# Fitting an antibody to a helical face of a two-component sensor

The site on this target, a two-component hybrid sensor and regulator from Alcanivoracaceae, poses a mixed chemical problem. Its helices present leucines, methionines and a tryptophan close to acidic and polar side chains, so a binder has to cover greasy surface while compensating any polar group it takes out of water. The binder here is an antibody Fv. Every structure and binding outcome below is computed, not measured.

Target sequence: MEHLPVLDTALVAELRDIMGQDYPMLVAAWRRDATQRLEELTGARQADNREALRRAAHTLKGSSSNLGAARVAGLCALLEQKTMSLSEVEIDSCLVAIDTAVSEAGDALQSTLD

Starting design: VH: QVQLQESGPGLVKPSETLSLTCTVSGFSLSRYLWHWVRQAPGKGLEWLGVIIQGFEPIYNTPFTSRLTISVDTSKNQFSLKLSSVTAADTAVYYCARSSKGYFDHWGQGTLVTVSS VL: EIVLTQSPDFQSVTPKEKVTITCRASQSISKYLHWYQQKPDQSPKLLIKHADELDSGIPSRFSGSGSGTDFTLTINSLEAEDAATYYCQQSWNMPKTFGQGTKLEIK

This is the structural model for those sequences.
């Protein structure tokens, strides 16, 4: 999952062409969604609520896939699929990986605005 | 060939919820901006909000407390719910797709009347 | 929110005349201004995109100009079928907004 590209550059290029002046708004919307989902993931982990983890992962996977944030989407797919079977240590490692990938995607998407 | 078609009840009682669905054919809902716009009889166009598949909707400020826009990807549809309606909500409701900032496809519009 | 103010609100015009409709934005929107034609009981129809780009299939008698805050739609030889209401729309930011409309009638 961490071997996936940070961005699907073909998809990002297509979105930039289609959205035109609205593309920065799309990036901003993804950043807001990612921030909210990371907070939900943290809260769900603190509450030991694996169903809430799965739901937050599912939502972030969807928005990230649609925007072309492929690495985030892949990590969220792993968590969504395996959240009920992973150990607490493995869940914590996955959450750190997702947080890092969101930061990487954010920086990469910011550079497509310039 | 892309087509958008609004559907839903044409008459809604005051204080109830107006509910409309836009069915999109010939094109997938993913990656584009999908909007609701309305037009009161004899009046101009008023933008209500937009949804992009997988993201939170953006609503025009006067409607943020009453408006919900949602997507059903399995049916290739997006929907509008407007709660607590009054006669001021009587309008033709359009769904539309935007590309590069302009609305390149519109539904034919559906009149919704709010009356007792 | 960006307010678009059109002028005039309505105009009664004779065929073959040149018609000019203006749209003024409350702040600079670069060239992110679009024009629509709406005939009675019909959906809006895109005419001009990005201030001056004629949409495919729109007659060449229509043209657009402007940037920043002041925009113009011109119909160079009005035809009877051009009787309609015209709207400008900005795409500089959300919320998307429309002008109040300009109604053209034929004398």
């Amino acid at each position: 999952m961490e071997h996936l590209p940070v961005l699907d550059t073909a998809l990002v290029a297509e979105l930039r062409d289609i959205m035109g002046q609205d593309y920065p708004m799309l990036v901003a919307a993804w950043r807001r969604d990612a921030t909210q989902r990371l907070e939900e993931l943290t809260g769900a982990r603190q509450a030991d609520n694996r169903e809430a983890l799965r739901r937050a992962a599912h939502t972030l996977k969807g928005s990230s896939s649609n925007l072309g944030a492929a690495r985030v989407a892949g990590l969220c797919a792993l968590l969504e699929q395996k959240t009920m079977s992973l150990s607490e240590v493995e869940i914590d490692s996955c959450l750190v990986a997702i947080d890092t990938a969101v930061s990487e995607a954010g920086d990469a998407l910011q550079s497509t605005l310039d | 060939q892309v087509q958008l078609q609004e559907s839903g009840p044409g008459l809604v009682k005051p204080s109830e919820t107006l509910s409309l669905t836009c069915t999109v054919s010939g094109f997938s809902l993913s990656r584009y901006l999908w909007h609701w716009v309305r037009q009161a009889p004899g009046k101009g166009l008023e933008w209500l909000g937009v949804i992009i598949q997988g993201f939170e909707p953006i609503y025009n400020t006067p409607f943020t407390s009453r408006l919900t826009i949602s997507v059903d990807t399995s049916k290739n549809q997006f929907s509008l719910k407007l709660s607590s309606v009054t006669a001021a909500d009587t309008a033709v409701y359009y769904c539309a797709r935007s590309s590069k900032g302009y609305f390149d496809h519109w539904g034919q519009g559906t009149l919704v009347t709010v009356s007792s | 929110e960006i307010v678009l103010t059109q002028s005039p609100d309505f105009q009664s015009v004779t065929p073959k005349e040149k018609v000019t409709i203006t749209c003024r934005a409350s702040q600079s929107i670069s060239k992110y201004l679009h024009w629509y034609q709406q005939k009675p009981d019909q959906s809006p129809k895109l005419l001009i995109k990005h201030a001056d780009e004629l949409d495919s299939g729109i007659p060449s008698r229509f043209s657009g100009s402007g940037s920043g805050t002041d925009f113009t739609l011109t119909i160079n030889s009005l035809e009877a079928e051009d009787a309609a209401t015209y709207y400008c729309q900005q795409s500089w930011n959300m919320p998307k907004t429309f002008g109040q409309g300009t109604k053209l009638e034929i004398k």

Numbering runs sequentially along each chain rather than following an antibody scheme. Binder residues are marked VH or VL, and unmarked residues belong to the target.

In the starting model, CDR-H2 lies on the hydrophobic patch: VH F55 rests against L26, A29, W30 and S63, VH I52 meets L26, and VH Q53 makes a backbone hydrogen bond to N66. CDR-H1 covers L11, L15, I18 and M19. Salt bridges join VH K100 to D17 and VL K96 to D22.

## VH F55K

With VH F55K, binding would probably be severely compromised relative to the starting design. The phenylalanine ring covers L26, A29, W30 and S63, whereas the lysine mutant cannot be placed reliably on the target. A flexible, charged side chain is presumably a poor partner for this largely nonpolar surface. The starting design stays.

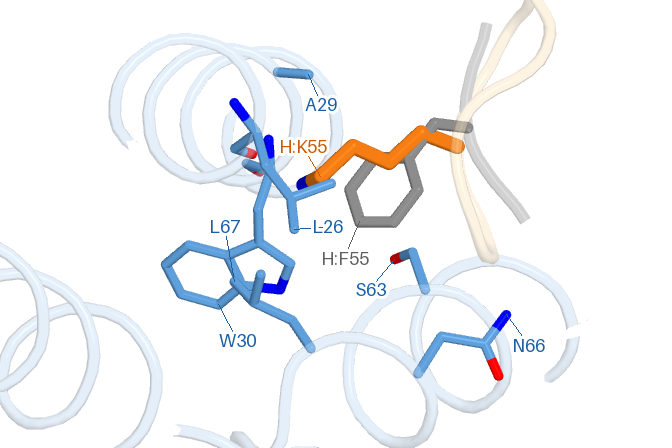
VH F55K overlaid on the earlier pose, with the old side chain gray, the new one orange, and target residues L26, A29, W30, S63, N66 and L67 blue. Dashes in these pictures mark polar contacts in a single prediction; the discussion ignores those that don't recur across predictions.

## VH R31T and VH F55Y

Once VH R31T and VH F55Y are introduced, the Fv is predicted to become a much weaker binder. Beforehand, the arginine lies against L11 and L15 and the phenylalanine against the patch around W30; afterwards there is no trustworthy pose to inspect. Threonine may be too short, or the tyrosine hydroxyl costly to bury, but the effects cannot be separated. Neither substitution is kept.

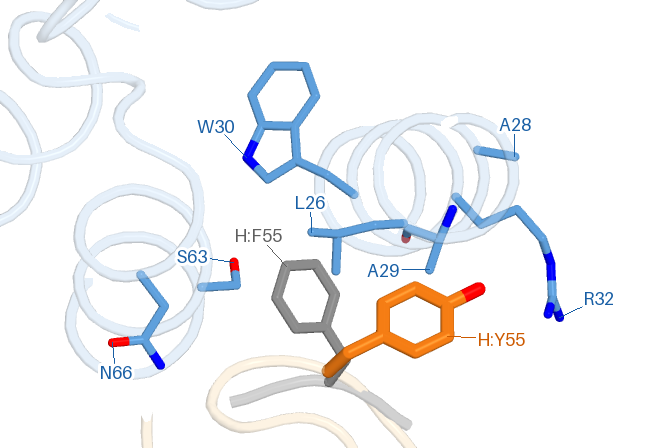
VH F55Y overlaid on the earlier pose, near target residues including L26, A29, W30 and S63.

## VH S99Y and VL Y32T

In the mutant carrying VH S99Y and VL Y32T, the modelled hold on the target is much stronger. In CDR-H3, the serine's hydrogen bond to the I18 backbone gives way to a tyrosine that hydrogen-bonds to D17 and lies against both D17 and I18. In CDR-L1, threonine gives up the old tyrosine's hydrogen bond and packing with Q21.

Elsewhere, VH R31 gains a salt bridge to E14 and VH F55 reaches L67, while VH L33 loses D22 and M25. The new tyrosine plausibly suits a spot where an acid adjoins an aliphatic side chain, though the result belongs to the pair. Both substitutions enter the best design so far.

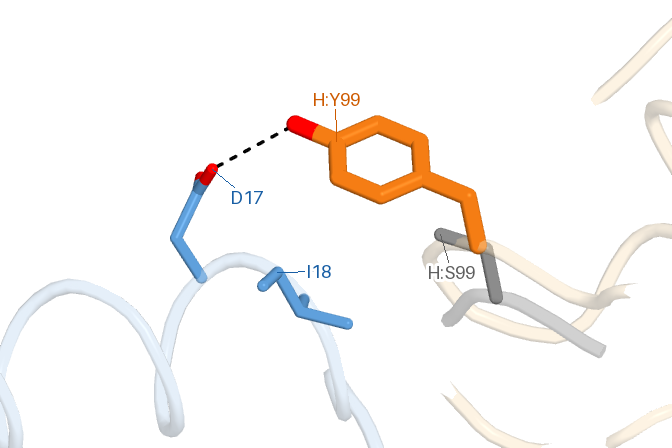
VH S99Y beside target residues D17 and I18.

## VH Y99R and VL T32Y

If VH Y99R and VL T32Y were made, binding would probably suffer. The restored VL tyrosine recovers its contacts with Q21, and the arginine forms a salt bridge to D17, but the ring's packing on D17 and I18 disappears. Charge pairing may not make up for that lost surface, although the second substitution clouds the comparison. Both are dropped.

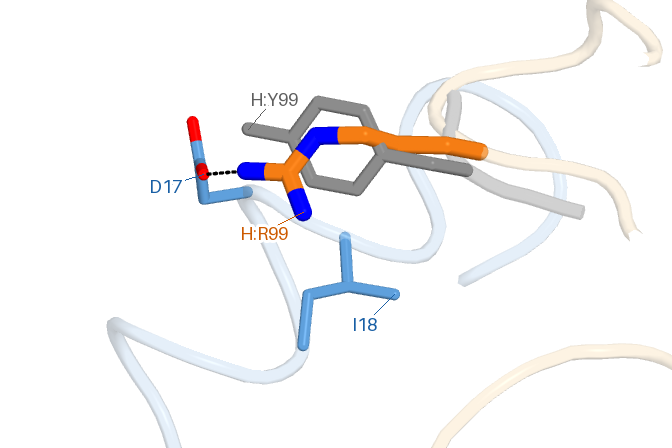
VH Y99R beside target residues D17 and I18.

## VH F55W and VL W92H

Once VH F55W and VL W92H are in place, the Fv is expected to bind more weakly. The larger VH ring keeps L26 and L67 but trades W30 and S63 for A29 and N66, and VH Q53 loses its hydrogen bond to N66. In CDR-L3, histidine only grazes Q21, which tryptophan had covered. Either change could be responsible, and neither is retained.

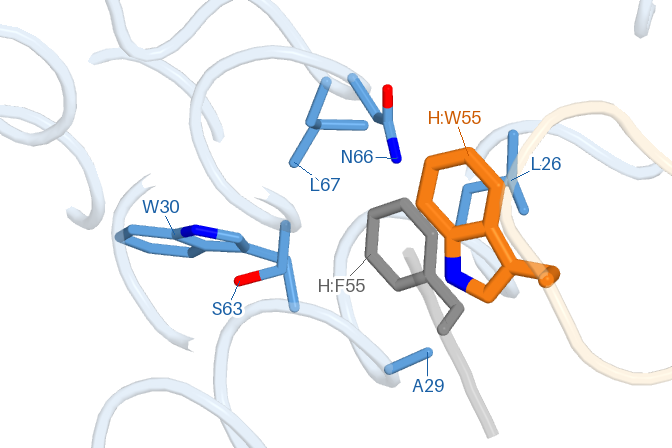
VH F55W among target residues L26, A29, W30, S63, N66 and L67.

## VH L33V

In the VH L33V mutant, the predicted grip is weaker. Both leucine and valine touch M19 from this CDR-H1 position, so the contacts do not explain the loss. The shorter, β-branched valine may simply fill the space less well. Leucine stays.

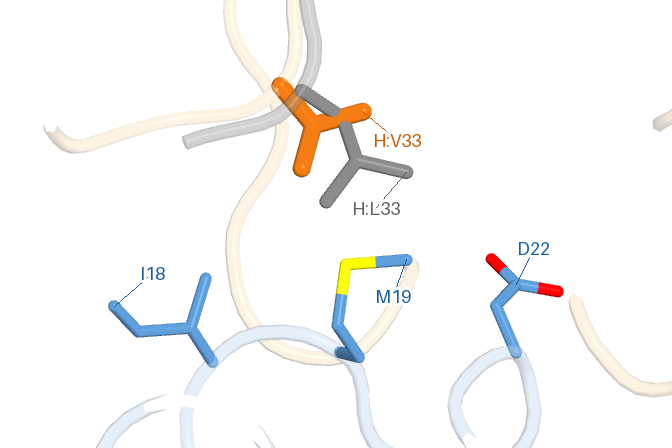
VH L33V near target residues I18, M19 and D22.

## VH R31F

Making VH R31F would probably impair binding. The arginine lies along E14 and pairs with its carboxylate, whereas phenylalanine settles on L11, and VH L33 regains D22. The new packing apparently fails to repay the lost salt bridge, so arginine is retained.

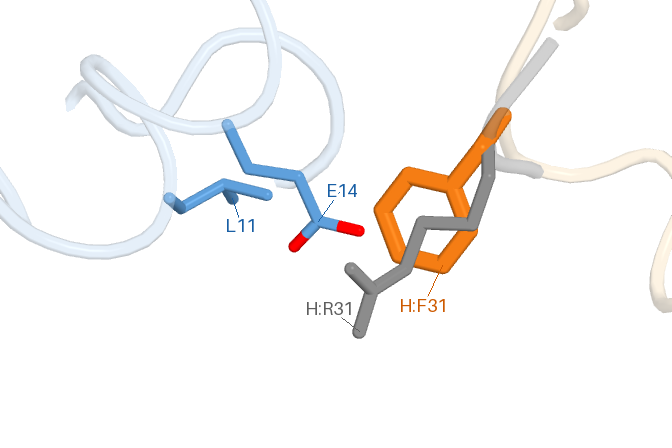
VH R31F near target residues L11 and E14.

## VH Y99S

Once VH Y99S restores the original serine, the computed binding becomes far weaker. The tyrosine's hydrogen bond to D17 and packing on D17 and I18 are removed, and no dependable pose remains. This mutant is the starting design with only VL Y32T, so it isolates the VH tyrosine as necessary for the earlier pair's gain. The tyrosine stays.

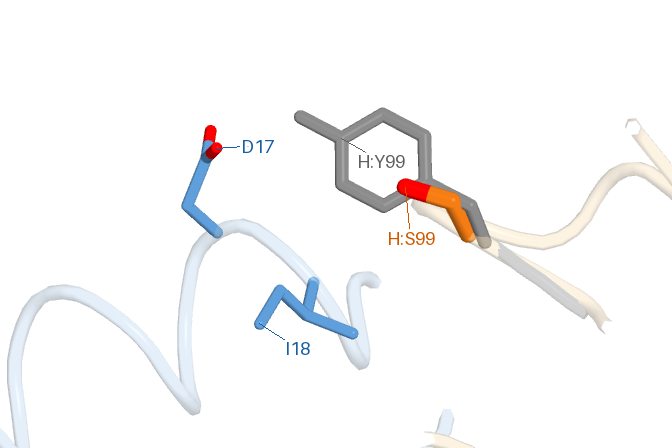
VH Y99S with target residues D17 and I18.

## VL S91K

In the VL S91K mutant, the hold on the target is predicted to be far weaker. The small CDR-L3 serine only brushes Q21 and D22, and with lysine the position of the Fv becomes uncertain. Despite the nearby acid, there may be no room for a long cation, especially as VL K96 already pairs with D22. Serine is kept.

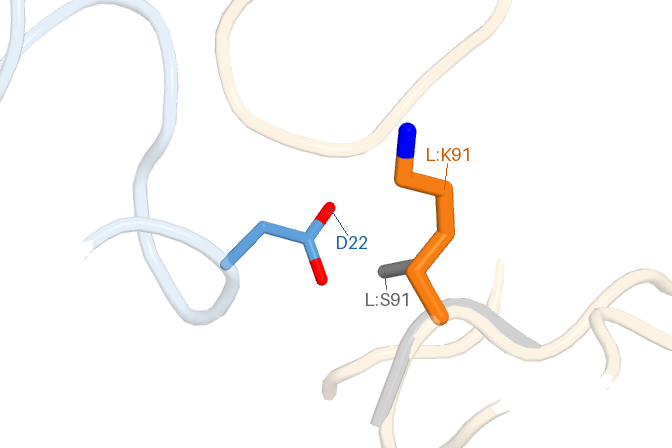
VL S91K overlaid on the earlier pose, beside target residue D22.

## VH L33M

If VH L33M were made, binding would probably improve greatly. Methionine keeps the leucine's contact with M19 and also reaches D22. VH R31 picks up L15, although VH Q53 loses its hydrogen bond to N66. Taken with the valine result, this suggests that the position rewards reach and flexibility, which an unbranched side chain supplies. This mutant becomes the best design so far.

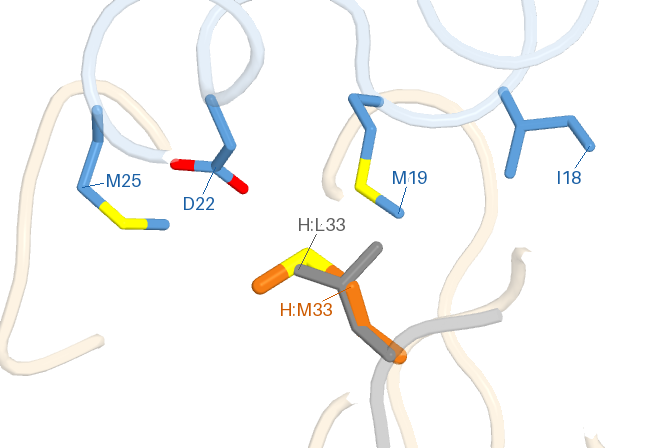
VH L33M among target residues I18, M19, D22 and M25.

## VH Y99F

Once VH Y99F is introduced, the Fv is modelled as a much weaker binder. The ring still rests on I18, but without the hydroxyl it cannot hydrogen-bond to D17. VH R31 also loses L11 and L15, while VH Q53 regains its bond to N66. Since serine fares poorly too, the position seems to need both a ring and the hydroxyl it holds out to D17. Tyrosine remains.

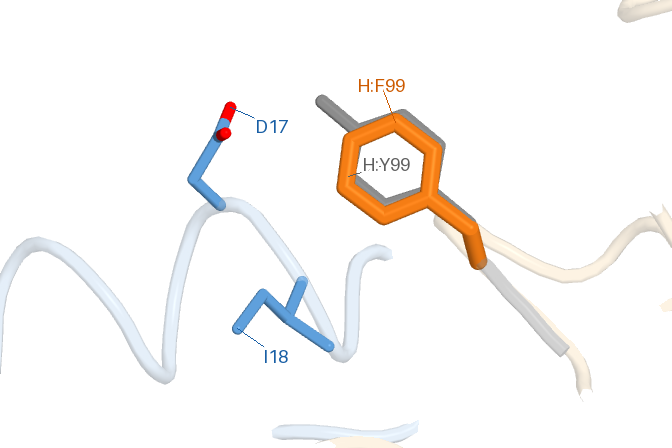
VH Y99F beside target residues D17 and I18.

## VH G54L

In the VH G54L mutant, predicted binding is far weaker. This CDR-H2 glycine skims G62, S63 and N66, and leucine makes only glancing contact with G62 and N66. Meanwhile VH F55 loses L67 and VH R31 loses L15. Glycine probably permits a loop shape or close approach that a bulky residue disturbs, and it is kept.

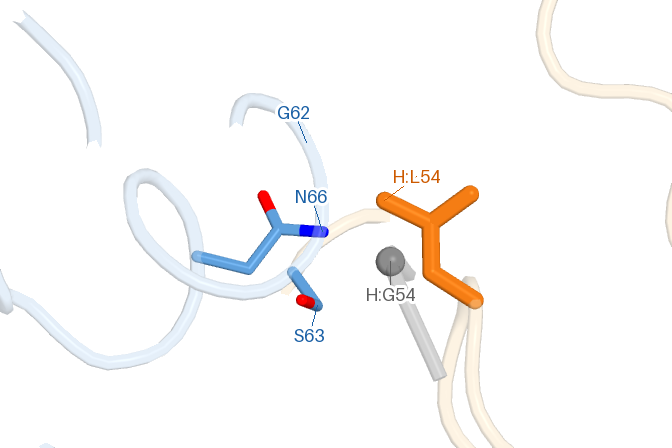
VH G54L facing target residues G62, S63 and N66.

## VH I58L and VH K100R

With VH I58L and VH K100R together, binding would probably be badly compromised. Leucine touches M25 just as isoleucine does. Arginine preserves the D17 salt bridge and the backbone hydrogen bond with I18, but replaces the lysine's packing on D17 with a hydrogen bond to that residue's backbone. VH F55 also loses L67. These modest shifts do not readily explain so large a loss, and neither substitution goes forward.

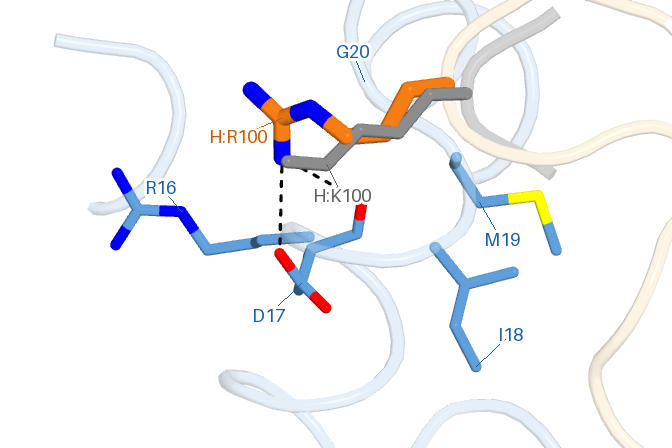
VH K100R alongside target residues R16, D17, I18, M19 and G20.

## VL S91V and VL K96M

Once VL S91V and VL K96M are introduced, the Fv is expected to bind far more weakly, and it has no convincing pose. Methionine cannot reproduce the lysine's salt bridge to D22, and valine adds bulk where serine lightly meets Q21 and D22. An unpaired acid and crowding are both plausible causes. The pair is discarded.

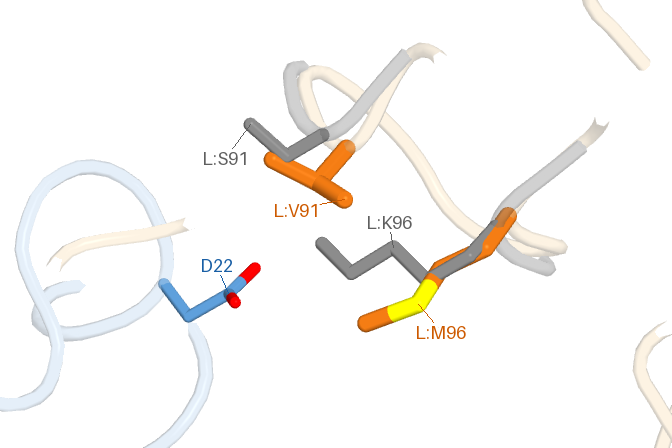
VL K96M and VL S91V overlaid on the earlier pose, near target residue D22.

## VH F55D and VL M94D

In the mutant with VH F55D and VL M94D, the computed hold is far weaker. The phenylalanine covers L26, A29, W30, S63 and L67, and the methionine covers M25; with two aspartates, the complex cannot be modelled with confidence. Both substitutions would present charge to nonpolar surface on an already acidic face, so either could do the damage. Neither is kept.

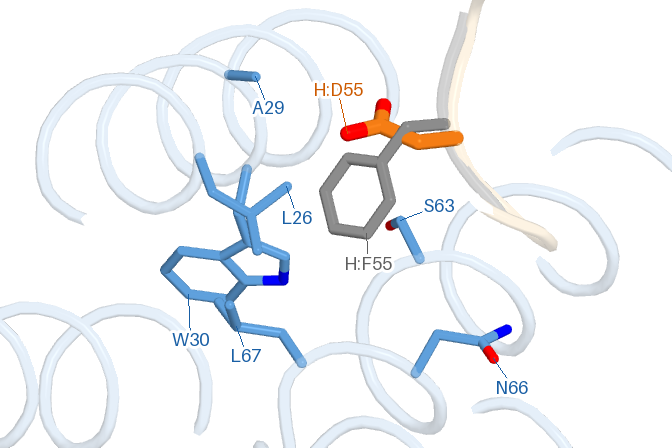
VH F55D overlaid on the earlier pose, with target residues L26, A29, W30, S63, N66 and L67.

## VH I52L

If VH I52L were made, binding would probably be about the same. Leucine keeps the contact with L26 and adds M19, while VH M33 loses D22. The gain and loss may roughly cancel in this exchange of equally sized side chains. The best design so far keeps its isoleucine.

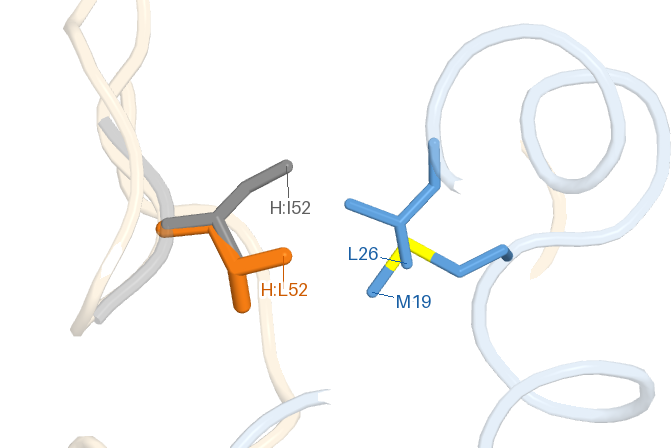
VH I52L beside target residues M19 and L26.

## VH I52F

Once VH I52F is introduced, the Fv is predicted to become a tighter binder. Where isoleucine meets only L26, the ring spans L15, M19, L26 and N66, and VH Q53 recovers its hydrogen bond to N66. VH R31 loses L15 and VH M33 loses D22, but the ring appears to more than compensate by filling space that the smaller side chains leave open. The substitution is kept.

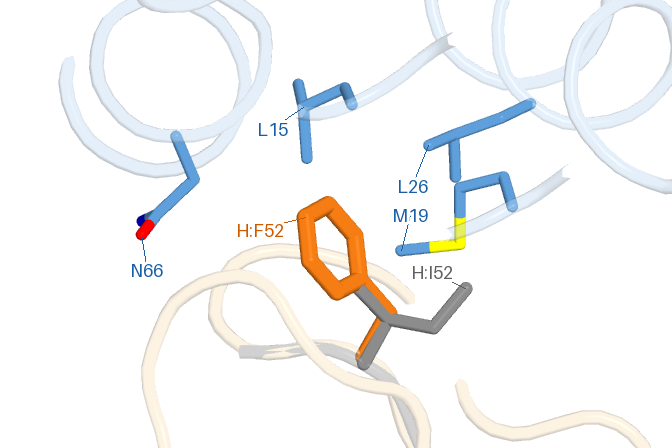
VH I52F among target residues L15, M19, L26 and N66.

## The final design and what the target favors

The best design overall carries VH L33M, VH I52F, VH S99Y and VL Y32T. It is predicted to bind far better than the starting design, and its interface is modelled with confidence.

Final design: VH: QVQLQESGPGLVKPSETLSLTCTVSGFSLSRYMWHWVRQAPGKGLEWLGVIFQGFEPIYNTPFTSRLTISVDTSKNQFSLKLSSVTAADTAVYYCARSYKGYFDHWGQGTLVTVSS VL: EIVLTQSPDFQSVTPKEKVTITCRASQSISKTLHWYQQKPDQSPKLLIKHADELDSGIPSRFSGSGSGTDFTLTINSLEAEDAATYYCQQSWNMPKTFGQGTKLEIK

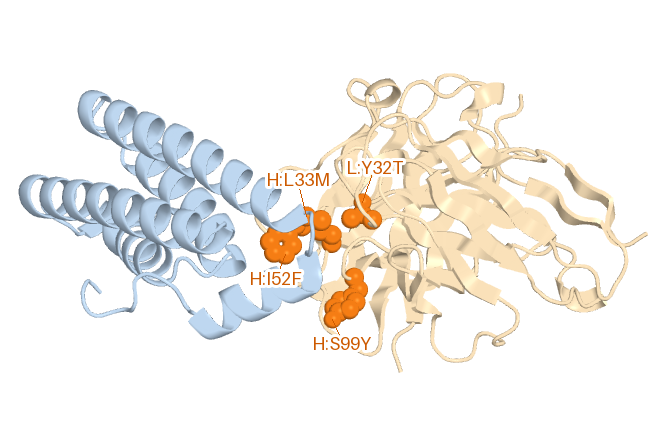
The final complex, with the target pale blue, the binder pale orange, and side chains that differ from the start shown as orange spheres.

The predictions favor a well-filled nonpolar core: phenylalanine at VH 52 across L15, M19 and L26, phenylalanine at VH 55 on the patch around W30 and L67, and flexible methionine at VH 33 against M19. VH I58 and VL M94 cover M25, and VL W92 covers Q21, though none is tested alone.

Around that core, the models favor a partner for each acid. VH R31 pairs with E14, VH K100 with D17 and VL K96 with D22, while tyrosine at VH 99 offers its hydroxyl to D17 and its ring to I18. With that tyrosine present, the contact between VL 32 and Q21 appears dispensable.

The predictions argue against charge at VH 55, bulk at VH 54 or VL 91, a shorter side chain at VH 33, and removal of either ring or hydroxyl at VH 99. Even conservative exchanges can be costly in these models, so a side chain's reach and shape deserve as much attention as its chemical class.